Scientist: The target is a phage head-tail adaptor from Burkholderiaceae: MSAALRGGTLTRGISVQTRTTQRDSFGQQVLGWIELKQVYAAIEALTGSEREAAMSISTDISHRITVRYDDIWSDPKTVATYRIVYGTRLFNVNAALNIDEANRVVELLCTEGLTYG

The starting nanobody, numbered sequentially along its chain, is: EVQLVESGGGVVQPGGSLRLSCAASGSTSSINVRYWYRQAAGIERELIATIYSDGALTYVDSVKGRFTISRDNSENTMYLQMNSLRAEDTGLYYCAAAVRGSGGYEVYWGQGTLVTVSS

Here is the predicted structure of the unmutated complex.
Amino acid sequence: MSAALRGGTLTRGISVQTRTTQRDSFGQQVLGWIELKQVYAAIEALTGSEREAAMSISTDISHRITVRYDDIWSDPKTVATYRIVYGTRLFNVNAALNIDEANRVVELLCTEGLTYG
Amino acid sequence: EVQLVESGGGVVQPGGSLRLSCAASGSTSSINVRYWYRQAAGIERELIATIYSDGALTYVDSVKGRFTISRDNSENTMYLQMNSLRAEDTGLYYCAAAVRGSGGYEVYWGQGTLVTVSS
């Protein structure tokens, strides 16, 4: 059942970040993260058949993060470079699904605990 | 490909003002997010202000109310207006830009412009 989201269900502030190269104090390049946007989201653990369906994408997928549509989600290759930060929790984004192709709600299938993609 | 050049740094007394510029050239229409960072001696580079493609702005708490990020109508130059400067604002100021490419973002950095706040 597809649920239409209202403002009251997206309550968790998250940081959407992508990989970048930064330089340390010796001028050497190191991998870092840069924030693309701050958005509100719902964060839900996958269970049962939902997790089994998600395993066709990656066996480590553990969570569904729901956000409003934004063009940052529109390209699958780009989305695969993202991480989500919620407080101390980190999520690697594996896929973004544009619900009903309506450009209103996007579901992100994510793996928790990874800082690398 | 994008090139970024900062200017406007200098020496200023506490309480003074300074405006930094970040001129962008190259594929500037592809820039999605623009940033100002600063780096004090011996400290890792700190994000201080962001301007998103939709015009939304964010600031780190230590500069809120004192610094204003903006860009011109052509979006080729970004500014950082710095007011009520303090000694702790001393550092090398960098602009950065995130550009969407196929399969990811590329982040470009300027060379930095030095700001010194001293009496």

Everything we say about structures and binding comes from computed predictions rather than measurements.

Does V33->L/Y35->V, in the binder's CDR1, make it bind the target better?

Colleague: No, it is predicted to bind far worse. In the parent sequence, V33 rests on target L36, while Y35 lies against target I34 and hydrogen-bonds to the backbone of target E35. The variant has no reliable modelled position. Valine lacks tyrosine's reach and hydroxyl, which may explain the loss, though the larger leucine could also contribute.

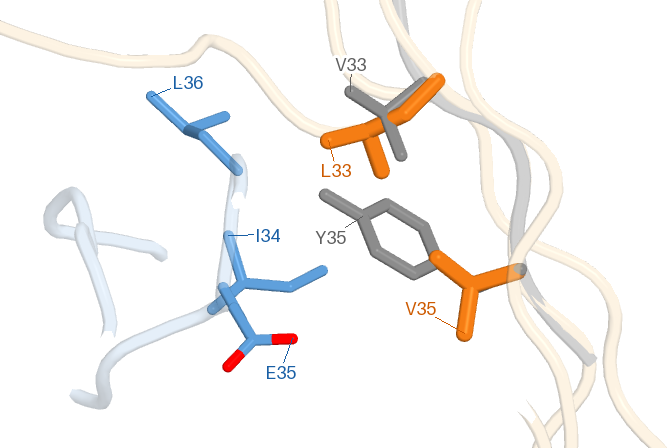
Y35->V and V33->L near target I34, E35 and L36, overlaid on the parent's pose, with old side chains gray, new ones orange and target residues blue. Each close-up shows one of several predicted models, with close polar atoms joined by dashes; some don't hold up in repeat predictions, and the text doesn't count them.

Scientist: Is binding worse or better with A98->V/R100->Y in CDR3?

Colleague: Far worse, by prediction. Binder A98 only grazes target L36, but R100 hydrogen-bonds to the backbone of target D71. No convincing complex emerges for this design. Tyrosine may be a poor replacement for a flexible, positive side chain beside an acidic residue, but valine's effect cannot be separated out.

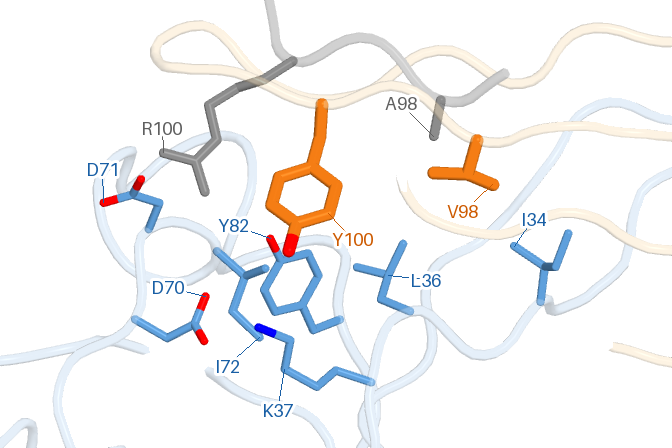
R100->Y and A98->V, with target residues including L36, D71 and I72.

Scientist: Would Y35->F/G104->A make this binder worse or better?

Colleague: Much worse in the model, and its placement becomes uncertain. Phenylalanine keeps the ring that meets target I34 but lacks the hydroxyl to bond with target E35. In CDR3, the backbone of G104 hydrogen-bonds to target T78, and even an added methyl might disturb that close approach.

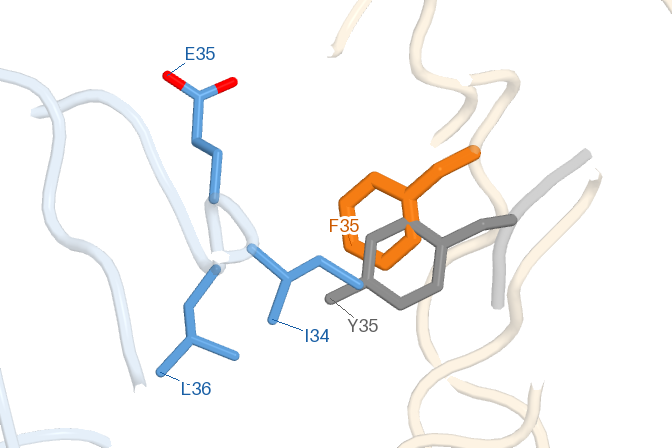
Y35->F beside target I34, E35 and L36.

Scientist: Is binding diminished in the Y35->A/Y52->A variant?

Colleague: Yes, predicted binding is diminished. Y52, in CDR2, hydrogen-bonds to target E35 and lies along target L36 and K37, on the same strand that binder Y35 grips. Two alanines presumably leave much of that strand uncovered, although the model offers no dependable arrangement to inspect.

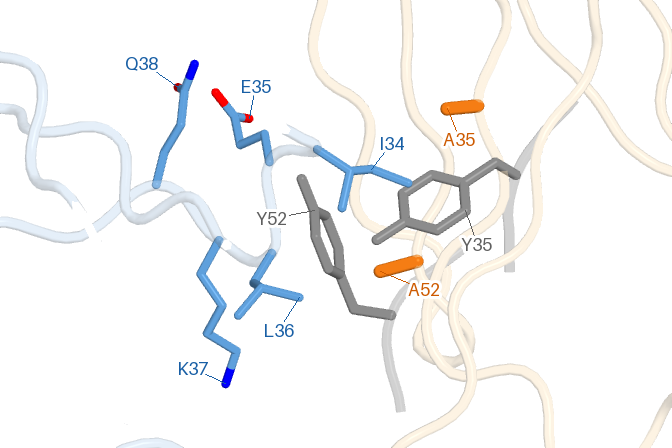
Y52->A and Y35->A along target residues I34 to Q38.

Scientist: Briefly, what does D54->W/G101->V do to binding?

Colleague: It is expected to impair it severely. D54 in CDR2 just brushes target K37, as G101 in CDR3 does target T78. Such light contacts explain little, and the variant cannot be placed confidently. Losing a negative charge near lysine, adding bulk or restricting a flexible loop could each matter.

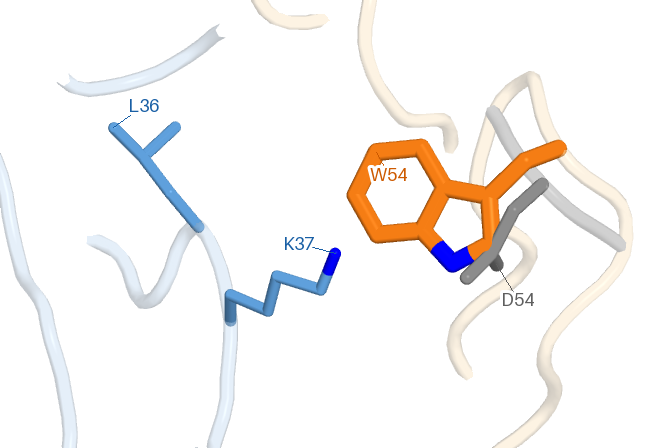
D54->W overlaid on the parent's pose, near target L36 and K37.

Scientist: Does G101->N/Y105->L, both in CDR3, improve binding?

Colleague: No, computed binding falls sharply, with no trustworthy pose. Binder G101 has little contact to lose, but Y105 nestles among target T18, L36, T78 and Y82. Leucine probably cannot span that patch as an aromatic ring does, though replacing the glycine may also cost something.

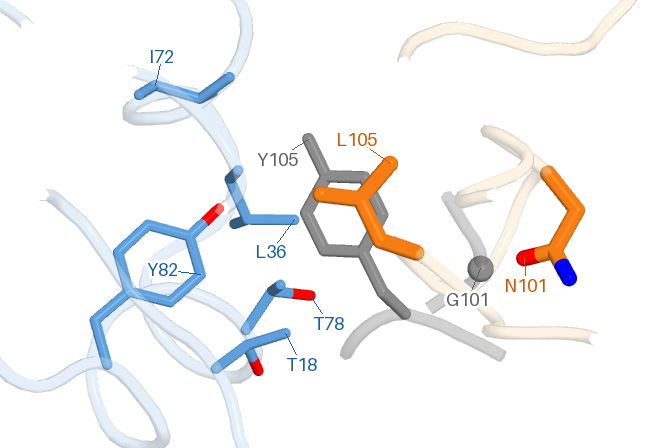
Y105->L and G101->N with target T18, L36, I72, T78 and Y82.

Scientist: Is binding worse or better with T58->S/V107->L?

Colleague: Better, the prediction says, so this becomes the parent sequence. In CDR2, T58 has no lasting contact, whereas S58 hydrogen-bonds to target Q38. In CDR3, V107 touches target T20 and I34, while the longer leucine meets target Q22 and I34. The binder's framework Y37 loses its contact with target I34. The new bond, the shifted packing or both could account for the gain.

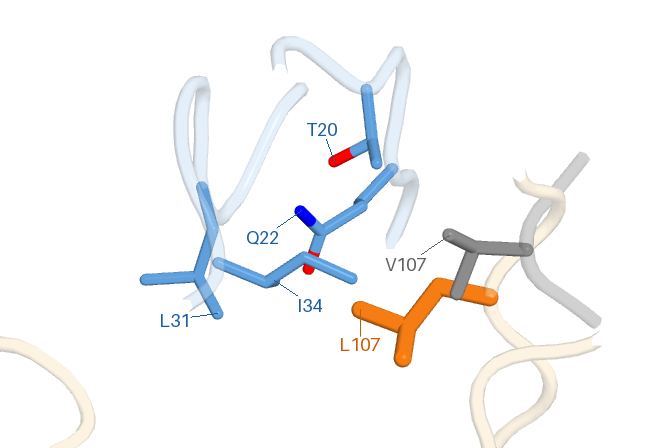
V107->L among target T20, Q22, L31 and I34.

Scientist: Would Y35->H/R100->K weaken or strengthen this new parent?

Colleague: It is predicted to weaken binding greatly, leaving no clear docking position. Binder R100 now forms a salt bridge with target D71 and hydrogen-bonds to that residue's backbone and to target S74. Lysine keeps the charge but lacks arginine's broad set of donors. Histidine at binder position 35 may also be too short to reach the target's E35 backbone.

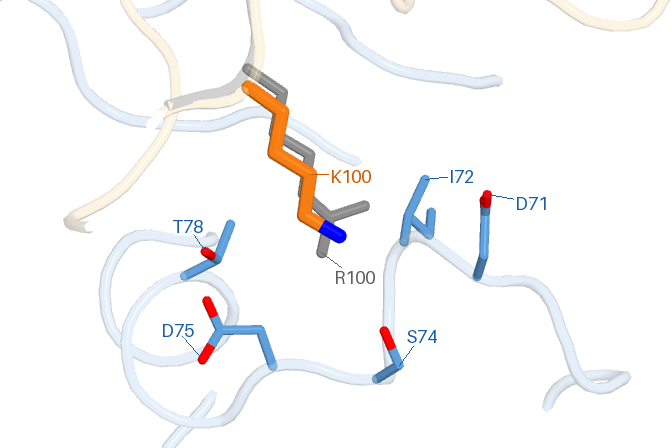
R100->K near target D71, I72, S74, D75 and T78.

Scientist: Is binding diminished with Y35->L/D54->M?

Colleague: Yes, heavily, and the modelled complex is unreliable. In the parent sequence, D54 makes a salt bridge with target K37, which neutral methionine cannot form. Leucine might still cover target I34, but it cannot supply the tyrosine's bond to target E35. Either loss could contribute.

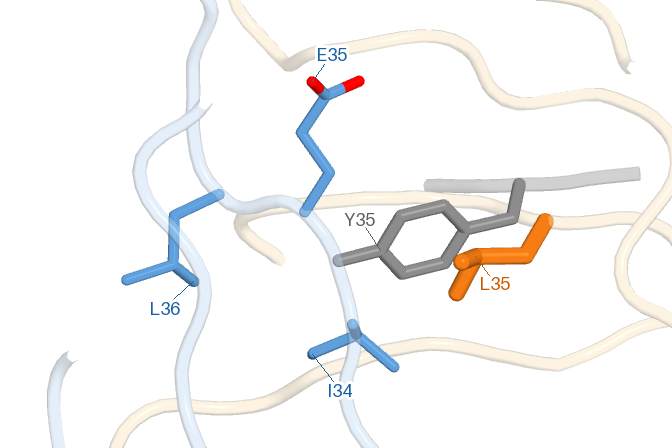
Y35->L next to target I34, E35 and L36.

Scientist: In short, how does D54->N/G104->F affect binding?

Colleague: It badly impairs predicted binding. Asparagine keeps aspartate's size but gives up the charge that pairs with target K37. Phenylalanine adds a large ring where the binder's backbone bonds to target T78. Crowding there is plausible, but only an inference without a dependable structure.

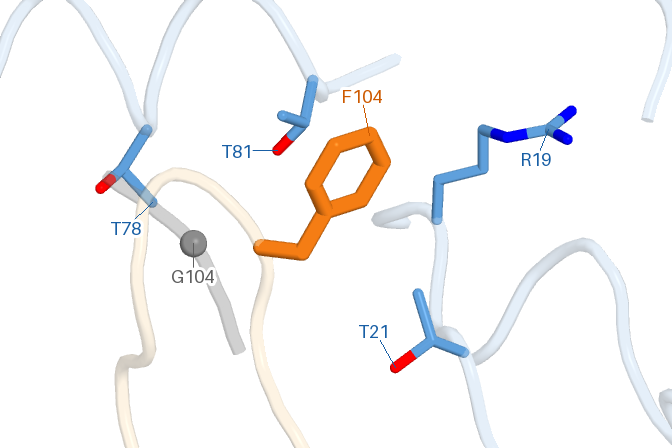
G104->F with target R19, T21, T78 and T81.

Scientist: Does N32->F/L57->T make the nanobody bind better?

Colleague: Yes, predicted binding goes up, and both substitutions join the parent sequence. In CDR1, N32 only skims target L36, whereas F32 settles against target L36 and I72. Position 57, in CDR2, makes no consistent contact either way. Binder Y105 gains a hydrogen bond to target Y82, while binder D54 loses its salt bridge and R100 its bond to target S74. Covering two hydrophobic side chains with a ring seems the likeliest benefit, although this pair does not isolate it.

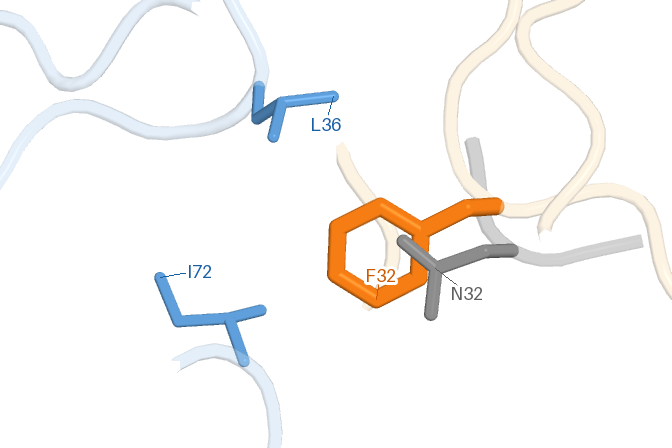
N32->F beside target L36 and I72.

Scientist: Is binding worse or better with F32->H/A98->L?

Colleague: Neither; it is computed to be about the same, so the parent stays. Binder H32 keeps target L36 but loses I72. Where A98 only grazes target I34 and L36, leucine presses against both and reaches target T18. The salt bridge from binder D54 to target K37 also returns. The gains and the loss may cancel.

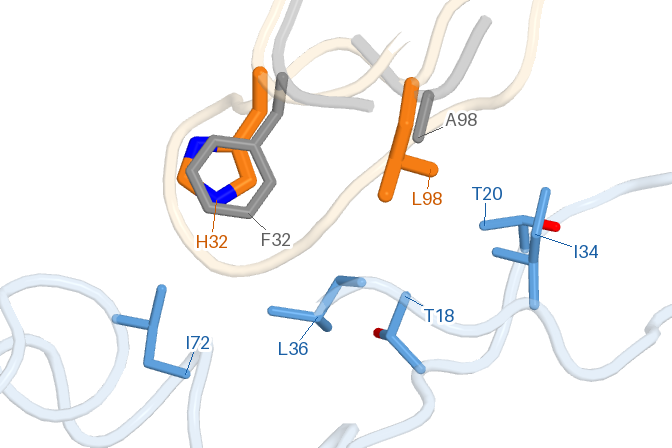
A98->L and F32->H with target T18, T20, I34, L36 and I72.

Scientist: Would F32->M/Y52->M make binding worse or better?

Colleague: Far worse in the prediction, with no settled pose. Binder F32 covers target L36 and I72, and Y52 lies along target E35 to Q38, hydrogen-bonding to both ends of that stretch. Methionine is hydrophobic but offers neither a flat ring nor a hydroxyl, so hydrophobicity alone seems insufficient at one or both positions.

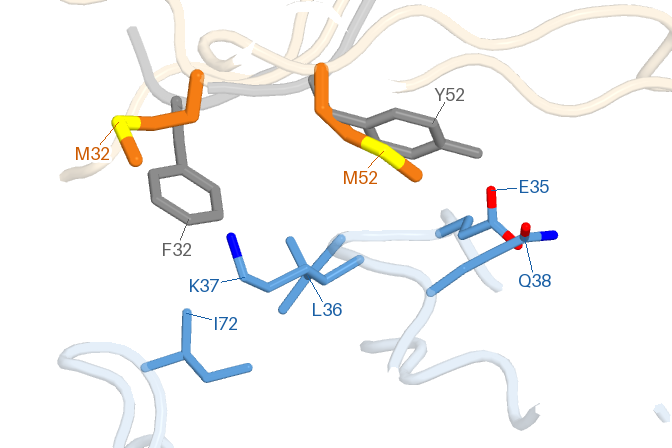
Y52->M and F32->M with target E35 to Q38 and I72.

Scientist: Is binding diminished by S53->G/A56->K in CDR2?

Colleague: No, modelled binding is about unchanged, and neither substitution is kept. Binder S53 has only a glancing contact with target K37, and glycine makes no persistent one. Binder position 56 holds no stable contact as alanine or lysine, so both sites appear peripheral.

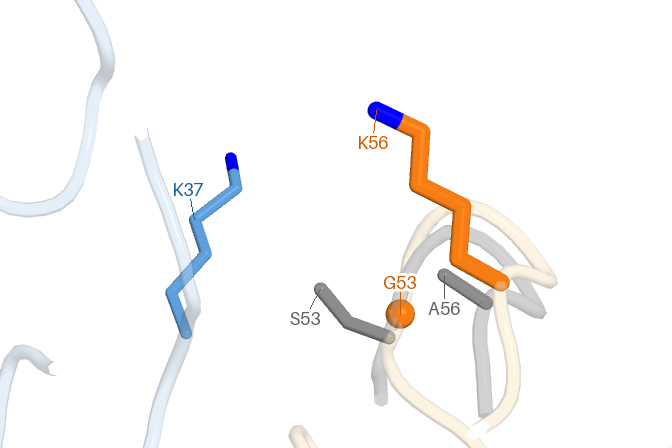
S53->G and A56->K with target K37.

Scientist: Briefly, Y105->F/L107->Y and binding?

Colleague: The pair is predicted to impair it severely, and the binder's position becomes doubtful. Phenylalanine removes the hydroxyl available to bond with target Y82. Tyrosine puts a longer, rigid side chain where binder L107 meets target I34, and it may not fit. This design alone cannot separate the two effects.

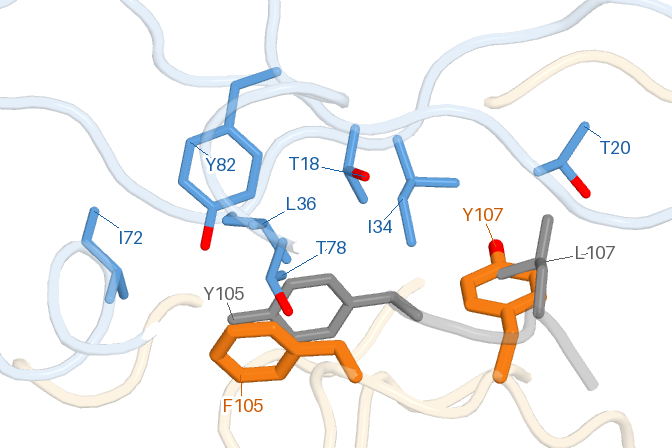
Y105->F and L107->Y with target residues including T20, I34, L36 and Y82.

Scientist: Does G103->S/Y105->F improve binding?

Colleague: No, expected binding stays about the same, and the parent is retained. In CDR3, G103 lightly touches target D75, K77, T78 and T81, while serine rests against target K77. Binder F105 keeps the tyrosine's packing without its hydrogen bond, and R100 loses its bond to the target's D71 backbone. Since F105 is tolerated here, L107->Y is the likelier cause of the previous drop, unless serine is compensating.

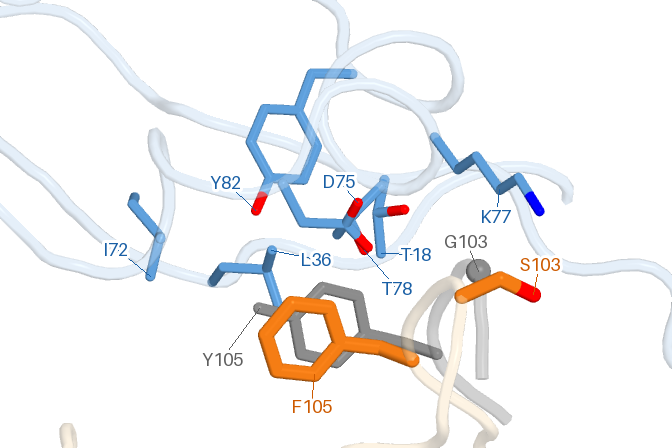
Y105->F and G103->S with target residues including L36, K77, T78 and Y82.

Scientist: Is binding worse or better with A98->L/G101->R?

Colleague: Better by prediction, and both substitutions are carried forward. Binder L98 again replaces alanine's faint contacts with packing against target T18, I34 and L36, this time with binder F32 still present. G101 has no regular contact in the parent, and arginine merely brushes target T78. Filling the space at position 98 is the more visible explanation, but arginine may contribute too.

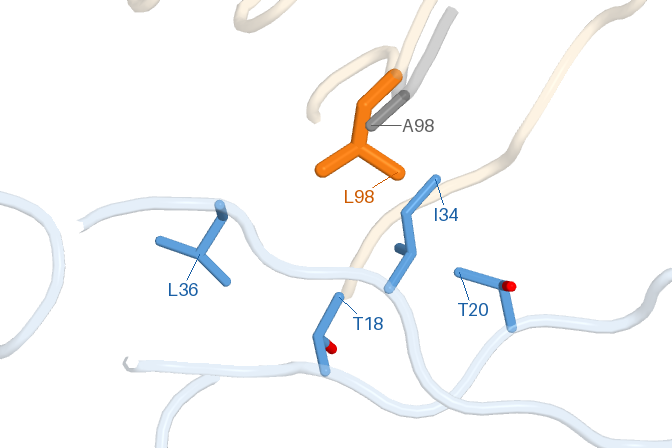
A98->L among target T18, T20, I34 and L36.

Scientist: Which design comes out best overall?

Colleague: That last one, carrying N32->F/L57->T/T58->S/A98->L/G101->R/V107->L. It has a confidently modelled interface and is predicted to bind far better than the starting nanobody: EVQLVESGGGVVQPGGSLRLSCAASGSTSSIFVRYWYRQAAGIERELIATIYSDGATSYVDSVKGRFTISRDNSENTMYLQMNSLRAEDTGLYYCAALVRRSGGYELYWGQGTLVTVSS

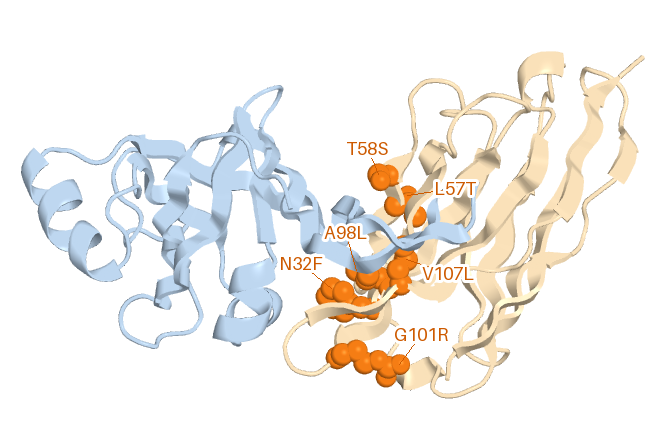
The whole final complex, with the target pale blue, the binder pale orange and side chains that differ from the start as orange spheres.

Scientist: So what does this target want from a binder?

Colleague: The predictions favor hydrophobic cover over target I34, L36 and their neighbors. On the binder, that means phenylalanine at 32 reaching target I72, valine at 33, leucines at 98 and 107, and an aromatic ring at 105, whose hydroxyl appears dispensable.

Around that patch, they favor keeping the binder's polar anchors. Y35 bonds to the target's E35 backbone, Y52 to target E35 and Q38, R100 pairs with target D71, and the backbone of G104 bonds to target T78.

They disfavor designs that replace those anchors, trade the aromatic rings for aliphatic side chains or put tyrosine at binder position 107. Designs replacing binder D54 also fare poorly, although its salt bridge comes and goes. Because the substitutions come in pairs, each single-position preference is an inference. Overall, the predictions favor fuller nonpolar packing with the polar anchors left in place.